The starting design is a 70-residue minibinder that lays its first helix against a DUF4286 family protein from Porticoccaceae.

Target sequence: MLIYEVNLTVNDDVAKEYKAWLKTHIDEILAIDGFHAAKMYQRDSDEAGGNGECWTIHYFLESREALNNYFDLHAEKMREDGLKRFGGKFSASRKVLEPMEKFVRSGEDFLQGE

Starting binder: GKKPSSKSMMLFQYVLWLVKDGKSLEEVLAQLRKNGVDVSKYKSAKDIYAALKRWAEANGMDIDDAVPPI

Predicted complex (target, then binder):
Amino acid sequence: MLIYEVNLTVNDDVAKEYKAWLKTHIDEILAIDGFHAAKMYQRDSDEAGGNGECWTIHYFLESREALNNYFDLHAEKMREDGLKRFGGKFSASRKVLEPMEKFVRSGEDFLQGE
Amino acid sequence: GKKPSSKSMMLFQYVLWLVKDGKSLEEVLAQLRKNGVDVSKYKSAKDIYAALKRWAEANGMDIDDAVPPI
């Protein structure tokens, strides 16, 4: 399981329309093999200079192979629609996050009889 | 910093995408205006691309390193 992170900065004057389009766009991406889910976040105190919305999408994918297939077969087409509609009024950057270690709060208190 | 303003990055990413898609400079400018992008401080799309190139060079970067693909 890995995360494909898309960081968007969207000009205020299109933000409402962009967000509506983005929800449909996310649904289309989630129909592609190897995508399991997406979470959308708003970033705090932003580099938009007070005139933009800052959103992050985490796409949860099953494998690096699924992500490579997305880049090879789908990514350019999926990006083209947003570029034709909103090009020049948003920017994007991307990261890939691979899980390392997961830390959870211990439940050792319930095991104290041992 | 080394990165352009938020609006400049929006402009530069799209201009670069259009140029790589084979658009002429006239087509780039027409498409920017169609999308409602304010380009009033530039006389032509050539001036926009030149500004991007100068910014990248001033930071010791190639254009593709200075502006991540959209």
């Amino acid at each position: 399981m890995l995360i494909y992170e898309v960081n968007l900065t969207v000009n205020d004057d299109v933000a409402k329309e962009y967000k509506a389009w983005l929800k449909t766009h996310i649904d289309e991406i989630l129909a592609i093999d190897g995508f399991h889910a997406a979470k959308m976040y708003q970033r705090d105190s932003d580099e938009a200079g007070g005139n933009g919305e800052c959103w992050t999408i985490h796409y949860f994918l099953e494998s690096r192979e699924a992500l490579n297939n997305y880049f090879d077969l789908h990514a350019e087409k999926m990006r083209e629609d947003g570029l034709k509609r909103f090009g020049g009024k948003f920017s994007a950057s991307r990261k890939v996050l691979e899980p390392m270690e997961k830390f959870v709060r211990s439940g050792e208190d319930f095991l104290q009889g041992e | 910093g080394k990165k352009p303003s938020s609006k400049s990055m929006m402009l530069f990413q799209y201009v670069l995408w259009l140029v790589k898609d084979g658009k002429s400079l006239e087509e780039v400018l027409a498409q920017l205006r169609k999308n409602g992008v304010d380009v009033s401080k530039y006389k032509s799309a050539k001036d926009i691309y030149a500004a991007l190139k100068r910014w990248a060079e001033a930071n010791g970067m190639d254009i593709d390193d200075a502006v991540p693909p959209i």

All structures and outcomes here are computed predictions, unverified by experiment.

Binder Met10 sits against target residues 9–11 and 88–91, while binder Gln13 hydrogen-bonds to the backbone of target Ala92. Further along, binder Tyr14 and Trp17 cover the target's Gly87–Gly88 loop and the helix before it. Binder residues 35–37 also meet that loop. Each step mutates the parent sequence, meaning the best design so far.

## Step 1: Ser6Met + Tyr14Thr

Binder Ser6 touches target Ala48, and Tyr14 lies against target Leu83, Gly87 and Gly88. If this pair is introduced, binding is predicted to weaken. The binder shifts, with Met6 also reaching target Thr9, Asn11 and Asn51. Thr14 hydrogen-bonds to the Gly88 backbone but misses Leu83, and the new contacts may not repay the loss of the ring.

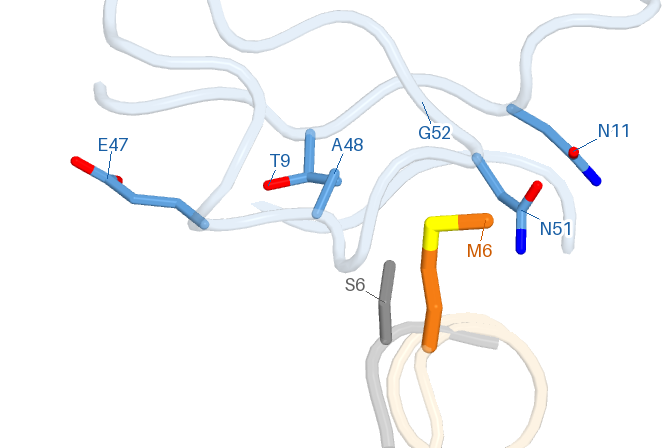
Ser6Met near target Thr9, Asn11, Ala48 and Asn51, with the old side chain gray, the new one orange and target residues blue. These views use one predicted model apiece and draw its polar contacts as dashes; only those that persist from model to model count as bonds in the text.

## Step 2: Gln13Arg + Gly36Ala

Binder Gln13 contacts target Ser91 and Ala92, while the Gly36 backbone hydrogen-bonds to target Lys89. Predicted annotation for this pair: strongly affinity-reducing. The binder has no reliable placement. Arginine may be too long for glutamine's backbone bond, or the loop may need glycine's flexibility.

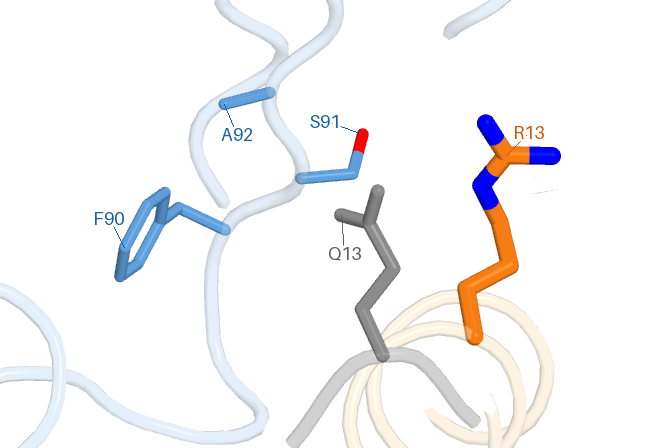
Gln13Arg beside target Phe90, Ser91 and Ala92.

## Step 3: Lys7Arg + Gln13Asn

Binder Lys7 grazes target Asn11 and Asn51, and Gln13 bonds to target Ala92. Swapping in these two is expected to leave a far weaker binder. Its position becomes uncertain. Asparagine keeps the amide but is one carbon shorter, so it may fall short, though Arg7 could also contribute.

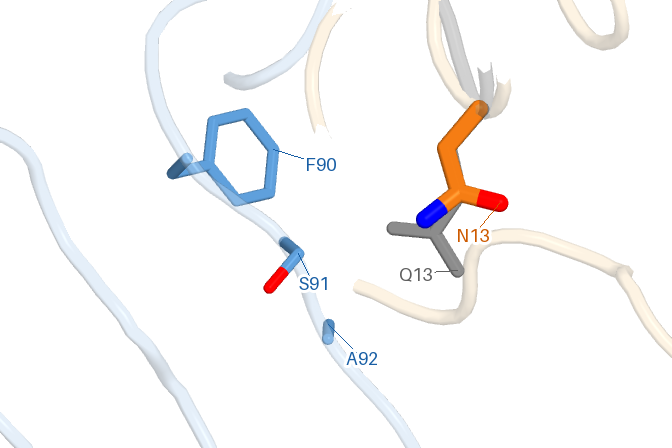
Gln13Asn beside target Phe90, Ser91 and Ala92.

## Step 4: Gln13Asp + Pro69Val

Binder Gln13 rests on target Ser91, and Pro69 brushes target Ala92 and Arg94. Swap in this pair and the modelled binder ends up much weaker. Neither new residue holds a contact, and binder Met10 loses target Gly88 and Ser91. Aspartate's side chain cannot donate a hydrogen bond, which may loosen this region.

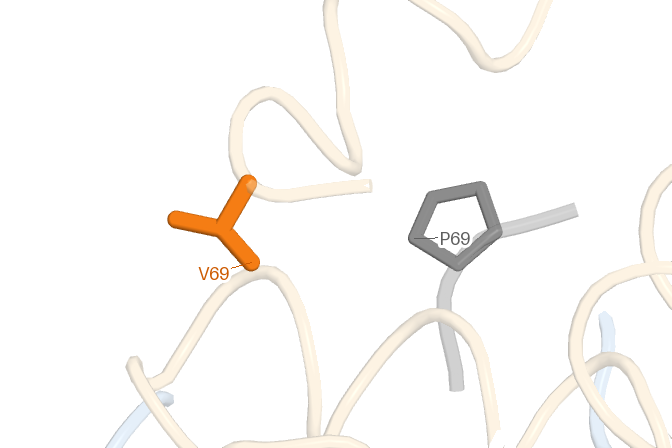
Pro69Val, with the old binder laid onto the new pose and no target residue close enough to draw.

## Step 5: Val37Asn + Asp65Val

Binder Val37 leans on target Gly88 and Lys89, while Asp65 has no lasting contact. Against the target, this variant is predicted to perform better than the parent sequence, and both mutations carry forward.

Asn37 hydrogen-bonds to the Gly88 backbone. Glycine leaves its backbone accessible, so an amide plausibly suits this spot, although the effect is not separated from Asp65Val. The binder also shifts: its Trp17 gains target Lys84, and its Asp21 approaches the like-charged target Glu80. Binder Met10, Tyr14 and Ile70 lose target Gly88, Leu83 and Phe90, respectively.

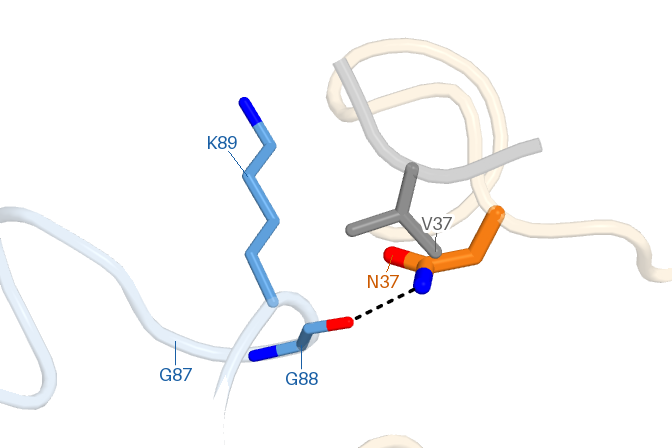
Val37Asn beside target Gly87, Gly88 and Lys89.

## Step 6: Tyr14Trp + Asp21Glu

Binder Tyr14 now covers target Gly87 and Gly88, and Asp21 sits near target Glu80. If these mutations are introduced, predicted binding weakens. Trp14 keeps both glycines and adds a hydrogen bond to the target Leu83 backbone, while Glu21 remains near Glu80. These contacts do not clearly explain the loss.

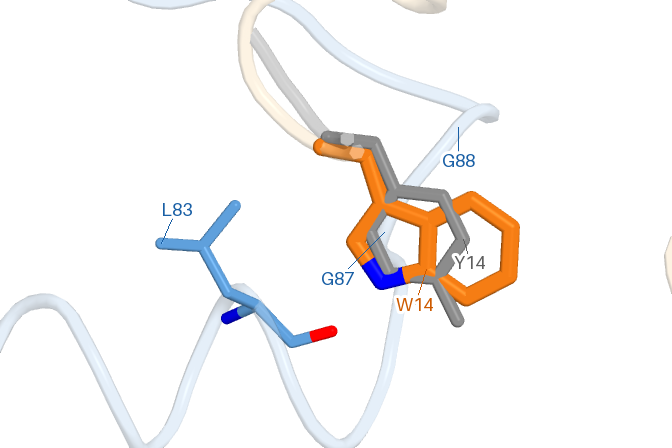
Tyr14Trp beside target Leu83, Gly87 and Gly88.

## Step 7: Ser6Ala + Met9Asn

In the current parent, binder Ser6 hydrogen-bonds to the target Ala48 backbone, and Met9 skims target Ser91. Predicted annotation for this pair: affinity-enhancing. Both join the parent sequence.

Ala6 lightly contacts target Thr9, Glu47, Ala48 and Ser91, and Asn9 only skims Ser91, so the contacts offer no obvious explanation. Alanine's preference for helices may help, but either mutation could be responsible.

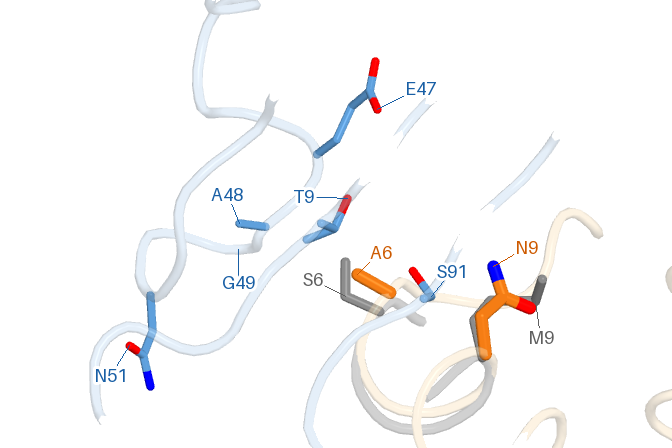
Ser6Ala + Met9Asn near target Thr9, Glu47, Ala48 and Ser91.

## Step 8: Ala6Arg + Asn35Gln

Binder Ala6 sits lightly by target Thr9 and Glu47, and Asn35 hydrogen-bonds to the target Gly87 backbone. Swapping in this pair leaves a much weaker binder in the prediction. Arg6 forms a salt bridge with Glu47 and hydrogen bonds to target Ser45 and Asn51. However, the binder shifts, Gln35 disengages and Asn37 loses its bond to target Gly88. Those loop bonds probably outweigh arginine's gains.

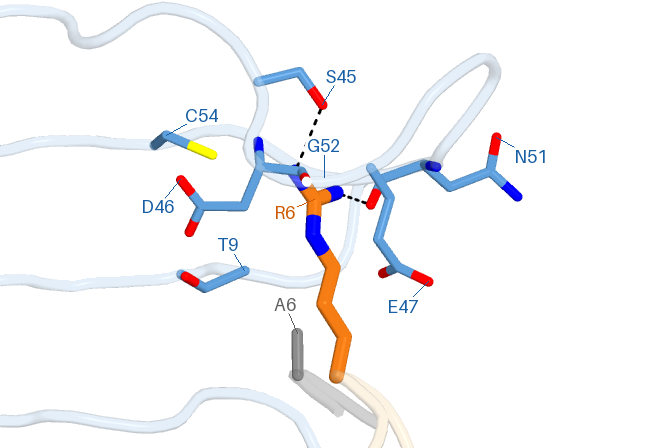
Ala6Arg among target Thr9, Ser45, Glu47 and Asn51.

## Step 9: Asn9Gly + Tyr14Met

Binder Asn9 grazes target Ser91, and Tyr14 covers the target's glycine pair. Swap these in and the binder is expected to end up far weaker. No dependable arrangement emerges. Glycine may destabilize the helix, and methionine lacks a flat face to lay on the loop.

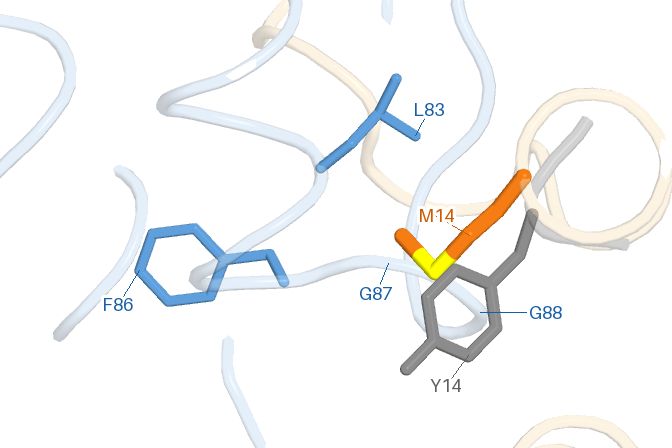
Tyr14Met laid onto the earlier pose, near target Leu83, Phe86, Gly87 and Gly88.

## Step 10: Tyr14Arg + Trp17Tyr

Binder Tyr14 meets target Gly87 and Gly88, while Trp17 lies across target Glu80, Leu83 and Lys84. Against the target, this variant is computed to perform far worse than the parent sequence. It cannot be placed with confidence, perhaps because removing one ring and shrinking the other sacrifices too much packing surface.

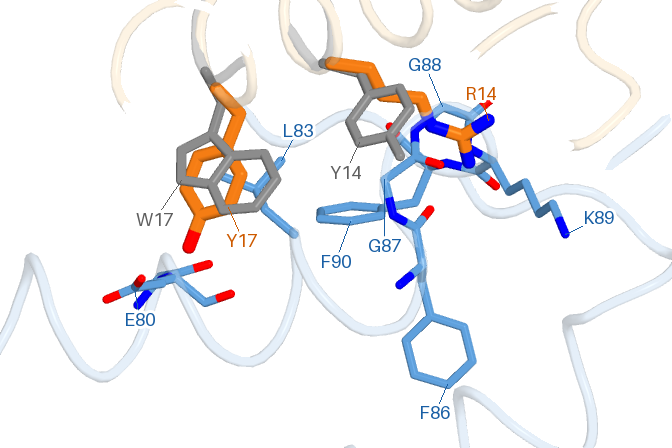
Tyr14Arg + Trp17Tyr laid onto the earlier pose, near target Glu80, Leu83, Gly87 and Gly88.

## Step 11: Met10Val + Gln13Phe

Binder Met10 nestles against target residues 9–11 and 89–91, and Gln13 bonds to target Ala92. If both mutations are introduced, predicted binding drops sharply. The docking is unresolved. Valine probably lacks methionine's reach, and phenylalanine has no amide for the backbone bond.

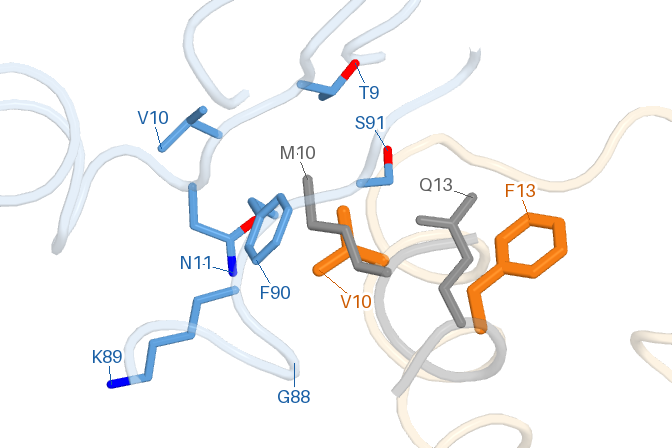
Met10Val + Gln13Phe near target Thr9, Val10, Asn11, Phe90 and Ser91.

## Step 12: Tyr14Ile + Asn35Tyr

Binder Tyr14 and Asn35 both meet target Gly87, by packing and hydrogen bonding respectively. Predicted annotation for this pair: strongly affinity-reducing. No trustworthy complex results. Branched isoleucine may fit the loop poorly, and tyrosine may be too large to reproduce asparagine's bond.

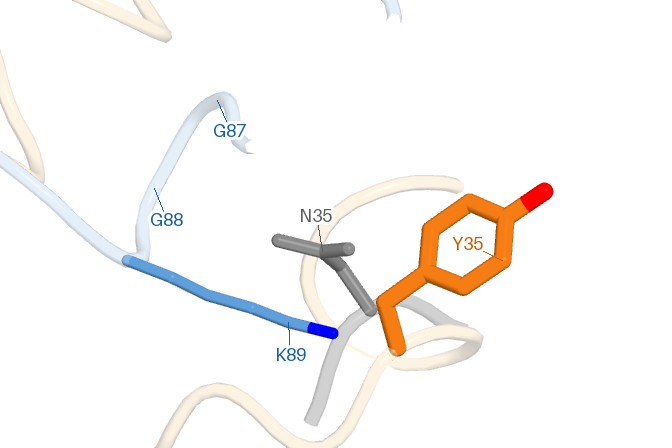
Asn35Tyr laid onto the earlier pose, beside target Gly87, Gly88 and Lys89.

## Step 13: Ala6Glu + Asn9Ile

Binder Ala6 and Asn9 both brush target Ser91, with Ala6 also near target Glu47. Swapping in this pair is predicted to leave a far weaker binder. Yet Glu6 touches target Thr9 and hydrogen-bonds to Ser91, and Ile9 rests against Ser91. The contacts do not explain the drop, though an acid near Glu47 could be unfavorable.

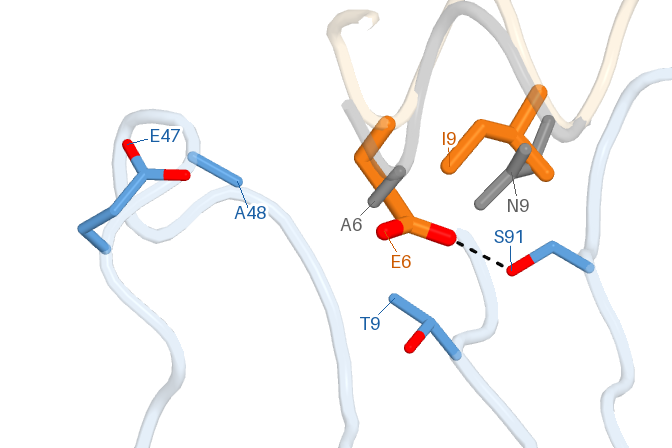
Ala6Glu + Asn9Ile near target Thr9, Glu47, Ala48 and Ser91.

## Step 14: Tyr14Leu + Asn37Asp

Binder Tyr14 lies over the target's glycine loop, where Asn37 bonds to the backbone of target Gly88. Swap in these two and predicted binding ends up much weaker. The binding mode is unclear. Leucine keeps hydrophobicity without the flat ring, and aspartate trades a hydrogen-bond donor for a charge. Either could matter.

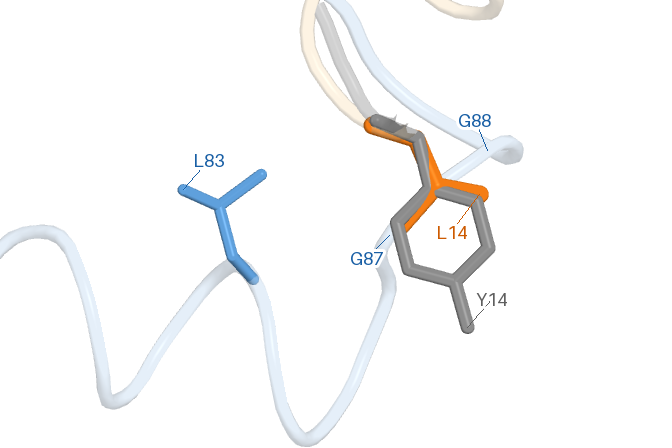
Tyr14Leu laid onto the earlier pose, beside target Leu83, Gly87 and Gly88.

## Step 15: Met10Asn + Gln13Phe

Binder Met10 spans the target strands around Val10 and Phe90, and Gln13 contacts target Ser91 and Ala92. This variant is expected to perform far worse against the target than the parent sequence. It finds no convincing position, plausibly because both the nonpolar packing and the neighboring backbone bond are compromised.

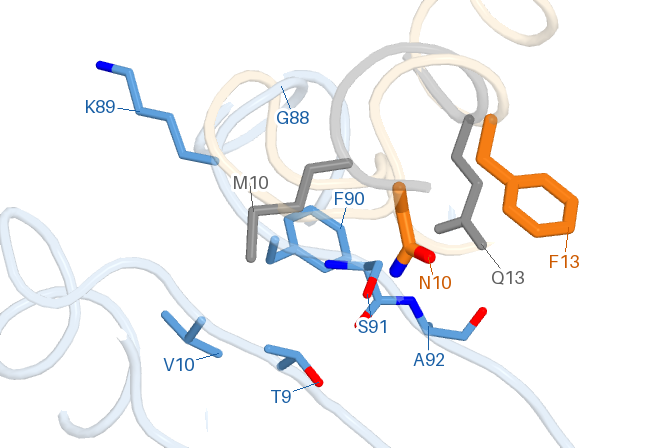
Met10Asn + Gln13Phe laid onto the earlier pose, near target Val10, Phe90, Ser91 and Ala92.

## Step 16: Gln13Asp + Tyr14Arg

Binder Gln13 holds the target Ala92 backbone, and Tyr14 covers target Gly87 and Gly88. If this pair is introduced, modelled binding weakens greatly. The placement is too uncertain to read contacts from. Burying charges against these uncharged target residues is probably costly.

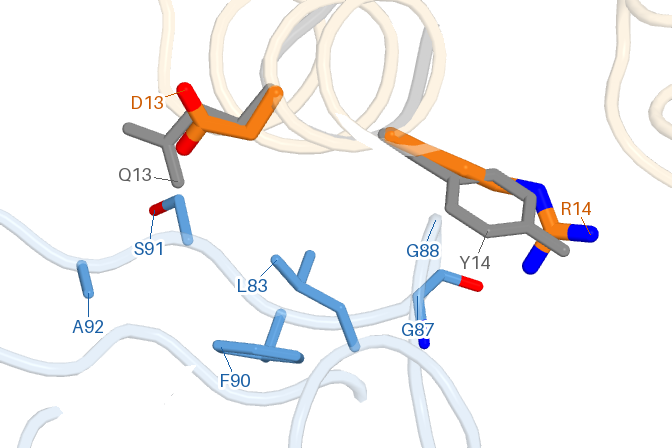
Gln13Asp + Tyr14Arg laid onto the earlier pose, near target Gly87, Gly88, Ser91 and Ala92.

## What this target wants

The best design by predicted binding carries Ser6Ala + Met9Asn + Val37Asn + Asp65Val, and its interface is modelled with confidence.

Final binder: GKKPSAKSNMLFQYVLWLVKDGKSLEEVLAQLRKNGNDVSKYKSAKDIYAALKRWAEANGMDIDVAVPPI

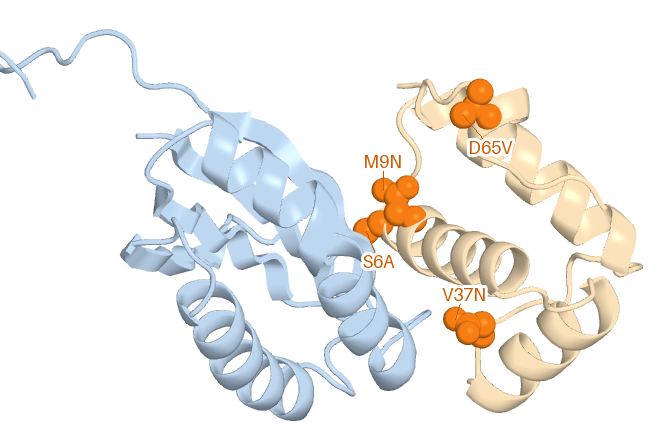
The final complex, with the target pale blue, the binder pale orange and side chains that differ from the start as orange spheres.

The predictions favor a binder helix with a long nonpolar Met10 against the target strands, an aromatic Tyr14 over the glycine loop and a broad Trp17 on the target helix. They also favor neutral amides that reach target backbone: binder Gln13 to Ala92, Asn35 to Gly87 and Asn37 to Gly88. At the binder's edge, small Ala6 paired with Asn9 fares best.

They disfavor every tested variant that replaces Met10, Gln13, Tyr14, Trp17 or Asn35, along with those placing a charge at binder position 6 or 37. Since all mutations come in pairs, these individual preferences remain inferences. Extra contacts at the edge are a poor guide to predicted affinity, especially when they come with the loss of backbone hydrogen bonds to the target loop.